Scientist: The target is a DUF4913 domain-containing protein from Luteipulveratus halotolerans, possibly just one domain of it.

Its sequence is: MLRTQESGTELAPDGRLLRFGSVEEFVTDFVLPVWGHDRSNREIRWCLQWWEHPGAQVRLEVLWAAFEHMRLEPAPAMDVWFRDHLVPAMDWLTREAGPFHGCSQTLHKDPQAWSAEPAPGDYFETFPSENEQLRSAAAEGA

The starting design, a 66-residue minibinder, is: SDYDELFEKYGDEFKEIYEAGQELAKKVKDKEDLKKIFSTVSEKADEYGFTFDDAFLIILMLFNPQ

Predicted structure:
Amino acid sequence: MLRTQESGTELAPDGRLLRFGSVEEFVTDFVLPVWGHDRSNREIRWCLQWWEHPGAQVRLEVLWAAFEHMRLEPAPAMDVWFRDHLVPAMDWLTREAGPFHGCSQTLHKDPQAWSAEPAPGDYFETFPSENEQLRSAAAEGA
Amino acid sequence: SDYDELFEKYGDEFKEIYEAGQELAKKVKDKEDLKKIFSTVSEKADEYGFTFDDAFLIILMLFNPQ
């Protein structure tokens, strides 16, 4: 299935045009020119293949979605979006220990999946859930 | 051009914001410098009645020369 966004229609259900037609356009035409200016050699971790990092892709998709929503508000919302969305997202993404920690401007390294041991038997109480119903529906359709 | 379009629409108010932004953009080294640019443009844009999109276009012009 698709990432956090199915299409541009999901971002603009009223049919208005998006400013950026994809998260890639948003990253390439805005994020990199603005955030990366004169800072590429310092404490910034970035990856040329950022889309190969699922956590980074999702974070940037959410950032782009917030932009496309908030740009419908008056001009002060631009600074609010920058302060509350862009700065925290990029601080998280570009930290040395962040999602790009094994990468550089010229080298992509696939992120390692985390794992966990199962908890003992009935350690966690479970409740009815949509995921359980979806699994049941998929099994019946098979 | 984007400059000509914004100047026709807002006149000297656009020029004032853009020139202030250019001076700040020359000195950008970290996110605190970026914060100052965004707050300066946003505050003046609100004062002069710019839309979000037109204020954002100024930001793009400062970092994406065409």

What is the site like?

Colleague: The target's helices present a largely hydrophobic patch that includes Phe30, Val34, Trp35, Phe67, Met78 and Phe82, with charged Arg19, Arg71 and Asp79 nearby and a loop running from Leu72 to Pro74. The binder meets it mainly with helices 3 and 4. All the structures and outcomes here are computed, not measured.

Scientist: What does F56V do, in the binder's helix 4?

Colleague: It scores far below the start. Phe56 lies against the target's Arg19, Phe20, Phe30, Phe67 and Met78, whereas with valine no reliable complex is predicted. A short, branched side chain probably cannot fill the space the ring occupies.

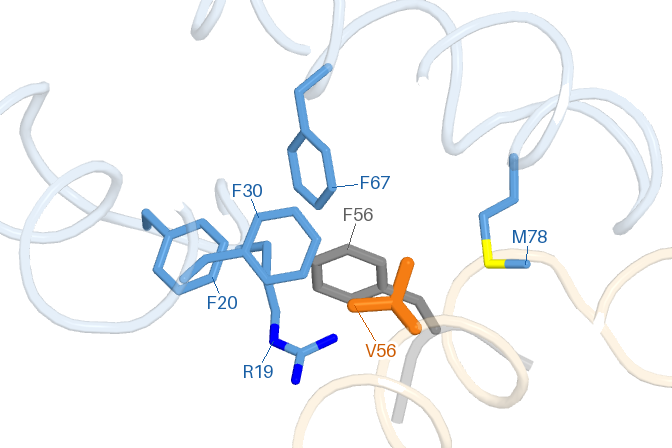
F56V is shown beside the target's Arg19, Phe20, Phe30, Phe67 and Met78, with the old side chain gray, the new one orange and target residues blue. The close-ups each come from a single predicted structure, whose polar contacts are dashed; the text counts only contacts that most of the models share.

Scientist: And A55M, one position earlier?

Colleague: Computed binding goes down sharply. The binder's Ala55 rests on the target's Met78, and the methionine version has no convincing placement. That suggests a close fit with little room beyond a methyl group.

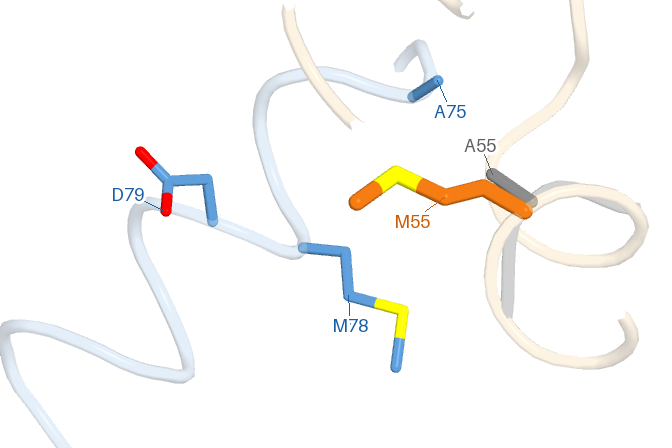
A55M is shown with the target's Ala75, Met78 and Asp79.

Scientist: How about D53Q, in the same helix?

Colleague: That is a large predicted loss. Asp53 forms salt bridges with the target's Arg19 and Arg71, while the glutamine variant cannot be docked with confidence. Glutamine can hydrogen bond, but it lacks the negative charge these arginines likely need.

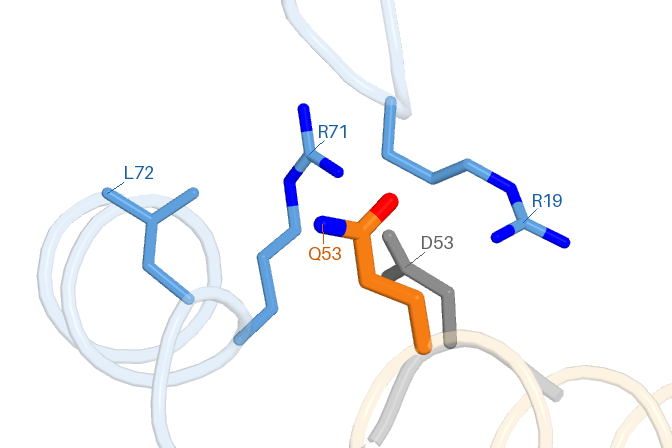
D53Q is shown near the target's Arg19, Arg71 and Leu72.

Scientist: What about N64V, in the loop after helix 4?

Colleague: It scores above the start and becomes the working design. Asn64 hydrogen bonds to the backbone of the target's Asp29 and touches Pro33. Valine gives up the bond but stays on the proline, whose nonpolar ring may suit it better. Elsewhere, the backbone of the binder's Ser39 gains a hydrogen bond to the target's Asp79.

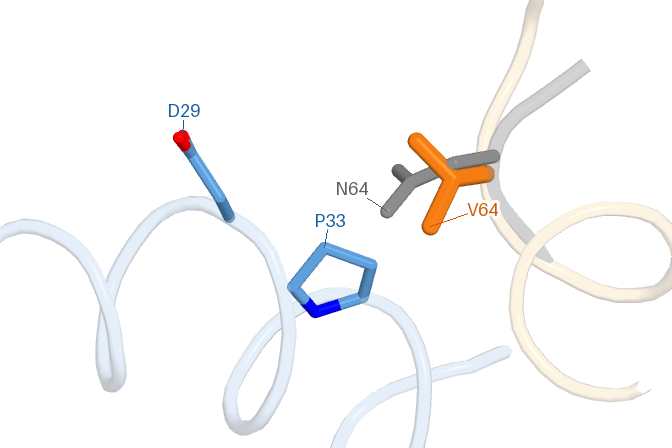
N64V is shown with the target's Asp29 and Pro33.

Scientist: With Val64 in place, what does D53T give?

Colleague: The predicted effect is strongly negative. In the working design Asp53 pairs with the target's Arg71, and with threonine the binding arrangement becomes uncertain. A hydroxyl appears to replace the charge no better than an amide does.

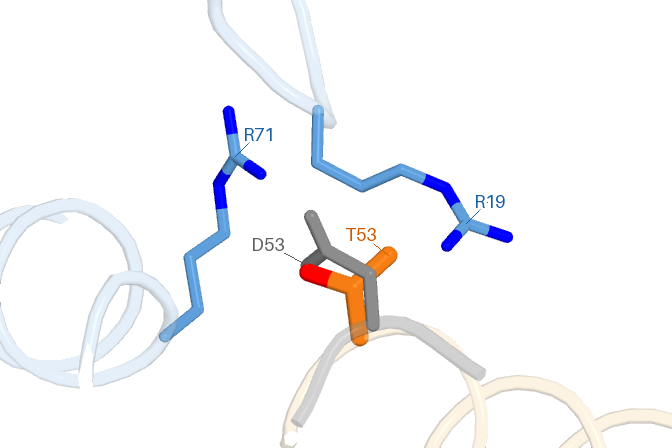
D53T is shown beside the target's Arg19 and Arg71.

Scientist: Next is K31H+T51I, in helix 3 and the loop after it.

Colleague: Computed binding goes up, and both changes join the working design. Lys31 lies on the target's Trp35 and forms a salt bridge with Asp91. Histidine trades that bridge for a hydrogen bond to the Trp35 backbone, still resting on the tryptophan. Thr51 only grazes the target's Ala75, while isoleucine settles against Leu72.

The binder's Phe50 and Phe52 also gain backbone hydrogen bonds to the target's Ala75 and Glu73, respectively. The binder's Ser42 switches its bond from Asp79 to Ala75, and Phe56 leaves Met78. The loop may be better seated, but neither change can take the credit alone.

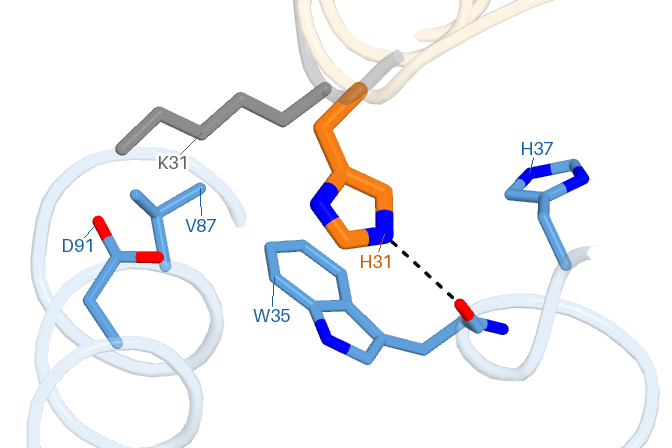
K31H is shown with the target's Trp35, His37, Val87 and Asp91.

Scientist: And D53G on that design?

Colleague: It scores far below the working design. Glycine keeps the backbone hydrogen bond to the target's Arg71, but loses Asp53's packing there and its salt bridges to Arg19 and Arg71. The binder's Phe56 also parts from Arg19. Glutamine, threonine and glycine differ in shape yet are all neutral, which points to charge as the missing feature.

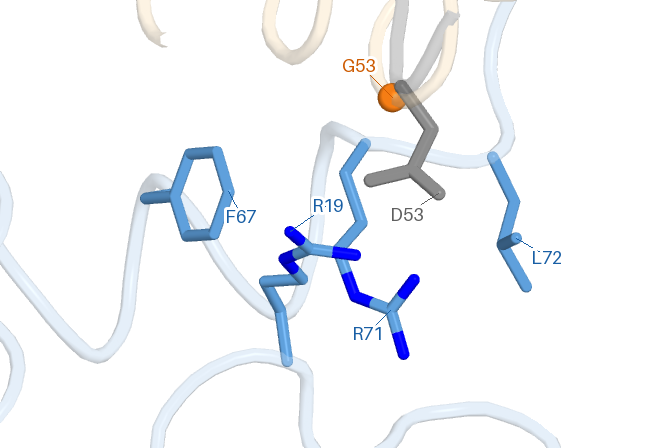
D53G is shown among the target's Arg19, Phe67, Arg71 and Leu72.

Scientist: What comes of V28Q+F63I, before helix 3 and at the end of helix 4?

Colleague: A large predicted loss. Gln28 skims the target's His37, as valine does, and Ile63 meets the target's Val34, as phenylalanine does. The binder's His31 picks up the target's Asp38, while its Phe38 loses Val34. These modest shifts don't explain the drop or show which change causes it.

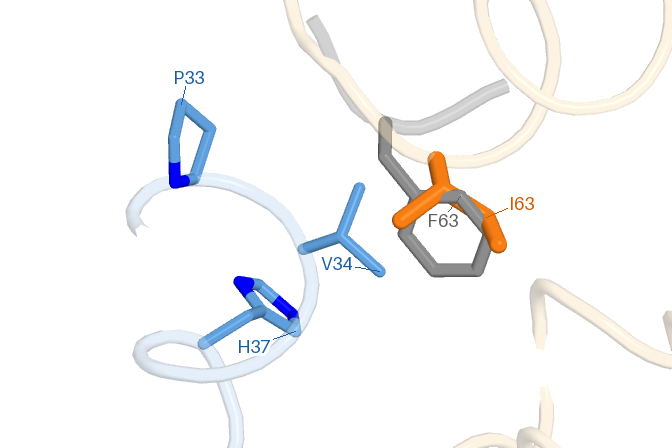
F63I is shown with the target's Pro33, Val34 and His37.

Scientist: How does L34V fare, in helix 3?

Colleague: Computed binding goes down steeply. The binder's Leu34 nestles among the target's Val34, Trp35 and Phe82, and shortening it leaves no trustworthy model of the complex. Valine is also hydrophobic, but probably lacks the reach and is less at home in a helix.

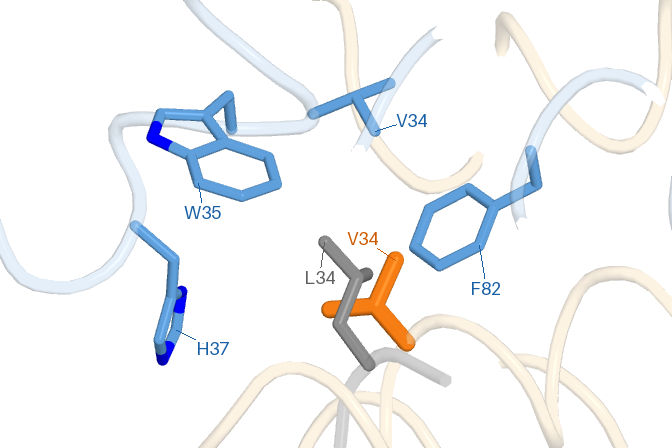
L34V is shown with the target's Val34, Trp35, His37 and Phe82.

Scientist: And S42V, further along that helix?

Colleague: Its predicted effect is heavily negative. Ser42 hydrogen bonds to the backbone of the target's Ala75, whereas valine presses on Met78 and Asp79 without such a bond. The binder's Leu34 loses the target's Phe82, and its Phe38 and Val41 lose Met78. The extra bulk may push the helix off the patch.

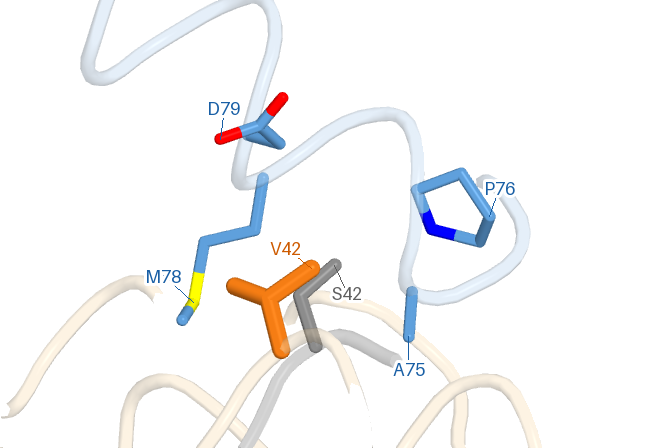
S42V is shown beside the target's Ala75, Pro76, Met78 and Asp79.

Scientist: What does V28A do, in the loop before helix 3?

Colleague: It brings a predicted gain and is carried forward. Val28 only brushes the target's His37, and alanine has no lasting contact at all. Farther away, the binder's Ile51 adds the target's Glu73 and Pro74, and Phe56 returns to Met78. The benefit seems indirect, perhaps from a small shift in how the binder sits.

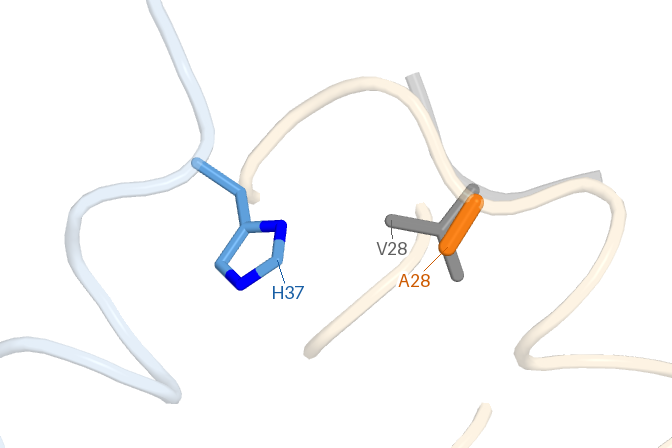
V28A is shown with the target's His37.

Scientist: Now F52L+F56I, both in helix 4?

Colleague: The pair scores far below the working design. Phe52 sits among the target's Phe67, Met70, Arg71, Ala77, Met78 and Trp81. Leucine keeps most of these and adds a backbone bond to Arg71, but loses Ala77. Ile56 keeps the target's Phe30 and Phe67 and gains Trp81, giving up Phe20 and Met78.

Helix 3 rearranges too: it gains contacts, including a salt bridge from Lys35 to the target's Asp91, but its Leu34 and Lys35 leave Phe82 and its Val41 leaves Met78. Aromatic rings probably fill this region better, though only Phe56 is ever changed alone.

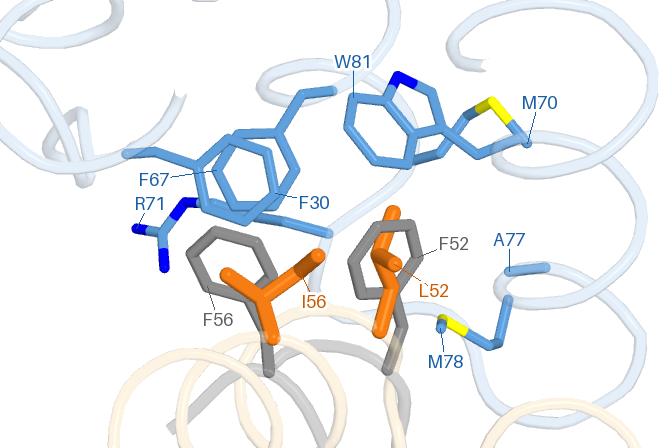
F52L+F56I is shown with the target's Phe30, Phe67, Met70, Arg71, Ala77, Met78 and Trp81.

Scientist: What about F38H+S42N, in helix 3?

Colleague: Computed binding goes down a long way. The binder's Phe38 covers the target's Phe30, Val34, Met78 and Phe82, and Ser42 now bonds to the Asp79 backbone. With both replaced, no dependable complex emerges. Histidine may be too polar for that patch, or asparagine too large for serine's place, or both.

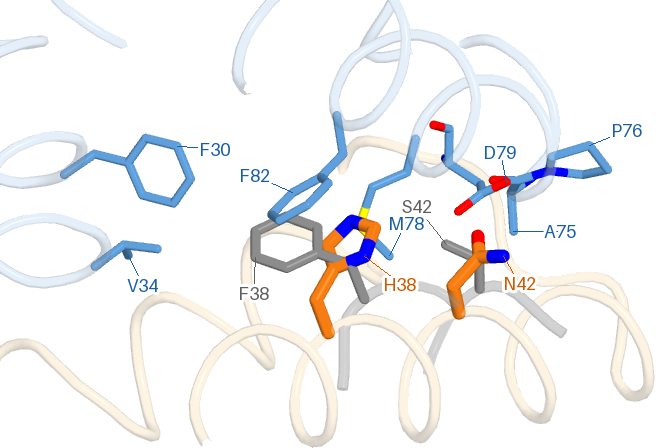
F38H+S42N is shown with the target's Phe30, Val34, Ala75, Pro76, Met78, Asp79 and Phe82.

Scientist: And S42D by itself?

Colleague: That gives a large predicted loss. Aspartate keeps serine's hydrogen bond to the target's Asp79 backbone and adds contact with Pro76, Met78 and Asp79, so the bond alone is not enough. Every replacement here is bigger than serine, which suggests crowding, and this one also puts a negative charge beside Asp79.

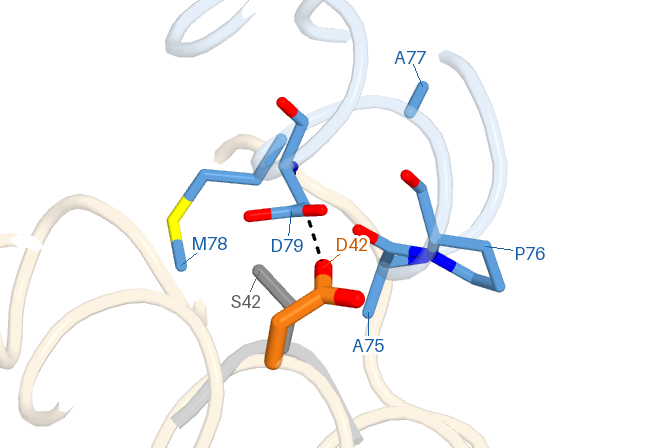
S42D is shown with the target's Ala75, Pro76, Ala77, Met78 and Asp79.

Scientist: How does K35L+F38V turn out, also in helix 3?

Colleague: It scores about level with the working design, which stays as it is. Leu35 keeps lysine's contact with the target's Phe82 and adds Val87, while Val38 retains only Phe82 of the ring's partners. The binder's Phe63 gains the target's His37, but Leu34 loses Trp35 and Phe82, and Ile51 loses Leu72. Leucine might offset the smaller valine, but the contacts don't really explain the even result.

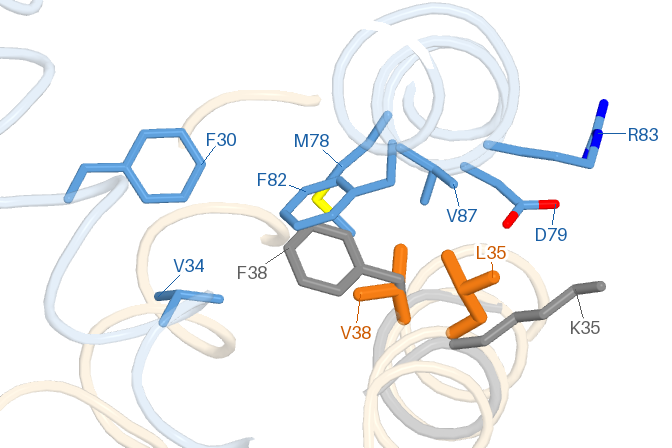
K35L+F38V is shown with the target's Phe30, Val34, Met78, Asp79, Phe82, Arg83 and Val87.

Scientist: What of A45M, late in helix 3?

Colleague: The predicted effect is severely negative. The binder's Ala45 hardly meets the target's Ala75, yet methionine leaves the complex without a credible arrangement. Sparse contact need not mean spare room, and a long side chain may collide with the target or disturb the binder's own packing.

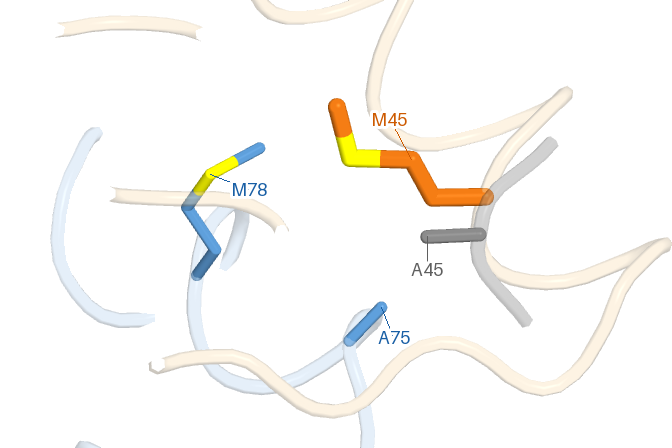
A45M is shown near the target's Ala75 and Met78.

Scientist: And I51R, in the loop between helices 3 and 4?

Colleague: It scores far below the working design. Ile51 lies along the target's Leu72, Glu73 and Pro74, whereas arginine just skims Ala75 and forms no salt bridge with Glu73. The binder's Phe56 also loses Met78, though Lys35 gains Val87. Since threonine also makes little contact here, this loop seems to prefer a nonpolar partner.

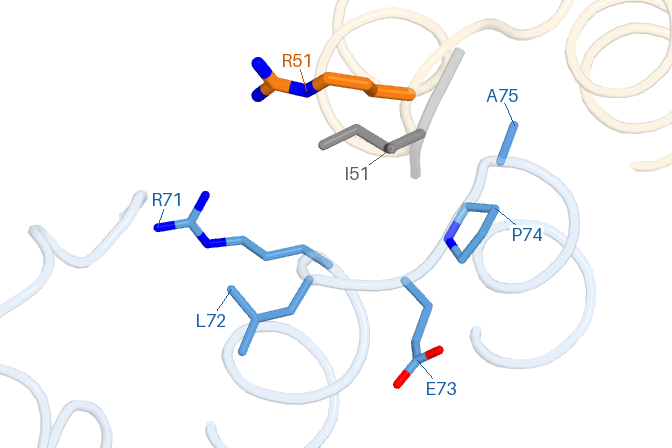
I51R is shown with the target's Arg71, Leu72, Glu73, Pro74 and Ala75.

Scientist: What does A45L do, back in helix 3?

Colleague: Computed binding goes down markedly. In place of alanine's faint contact with the target's Ala75, leucine yields no well-defined complex. It differs from methionine in shape and flexibility, so their shared bulk is the likely trouble.

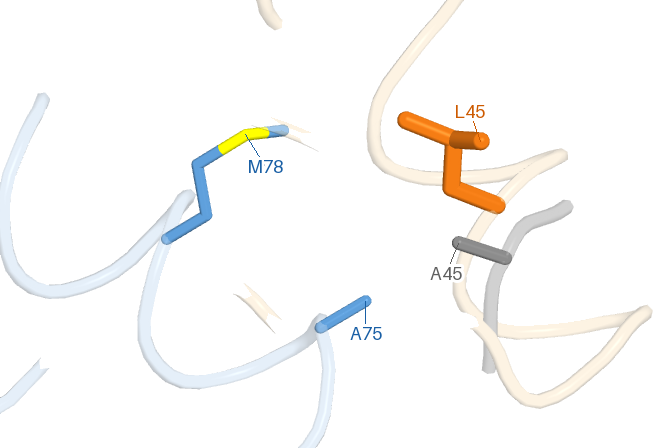
A45L is shown near the target's Ala75 and Met78.

Scientist: And S39K, in the middle of that helix?

Colleague: The predicted effect is about neutral, so it is not kept. Ser39 makes only glancing contact with the target's Asp79, and lysine leans on it without forming a salt bridge. This position probably has room for a longer side chain but gains little from it.

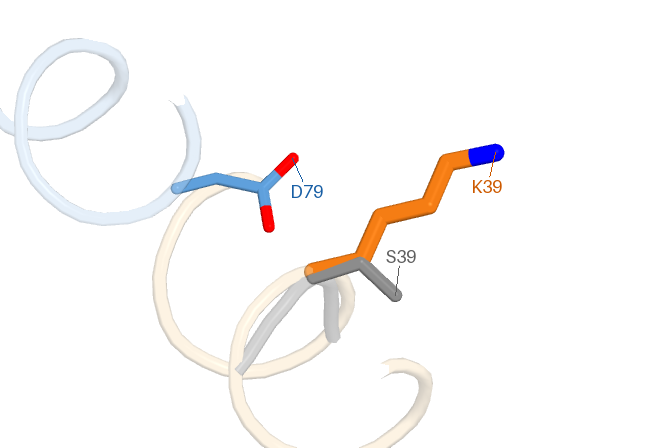
S39K is shown beside the target's Asp79.

Scientist: Which design comes out best overall?

Colleague: The one carrying V28A+K31H+T51I+N64V. It scores far above the start, and its interface is predicted with confidence.

Its sequence is: SDYDELFEKYGDEFKEIYEAGQELAKKAKDHEDLKKIFSTVSEKADEYGFIFDDAFLIILMLFVPQ

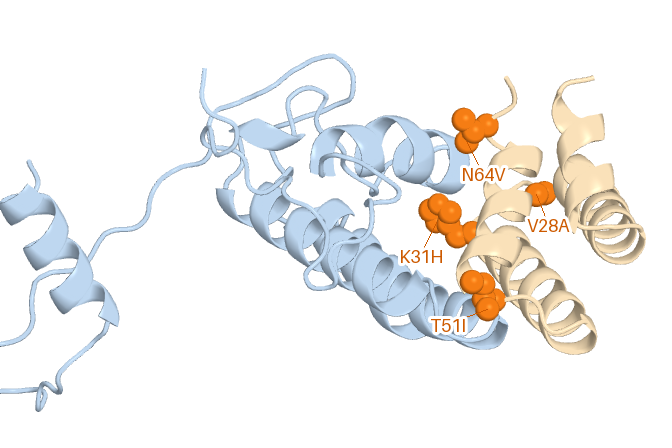
The whole final complex is shown with the target pale blue, the binder pale orange and the side chains that differ from the start as orange spheres.

Scientist: So what does this target want from a binder?

Colleague: The predictions favor a well-filled hydrophobic center: the binder's Phe52 and Phe56 around the target's Phe67 and Met78, and Leu34 reaching Trp35 and Phe82. The binder's Phe38 covers the same patch, though valine is tolerated there alongside Leu35. Position 53 needs a negative charge, supplied by aspartate, facing the target's Arg19 and Arg71.

They also favor small residues at the binder's close approaches: Ser42, Ala45 and Ala55. At the edges, they prefer nonpolar Ile51 on the target's loop, Val64 on Pro33, and a small Ala28. The binder's His31 fits against Trp35, though its benefit is seen only together with Ile51.

What they argue against is shortening Leu34 or Phe56, neutralizing Asp53, putting arginine at 51, or adding bulk at 42, 45 or 55, even where a larger side chain makes new contacts.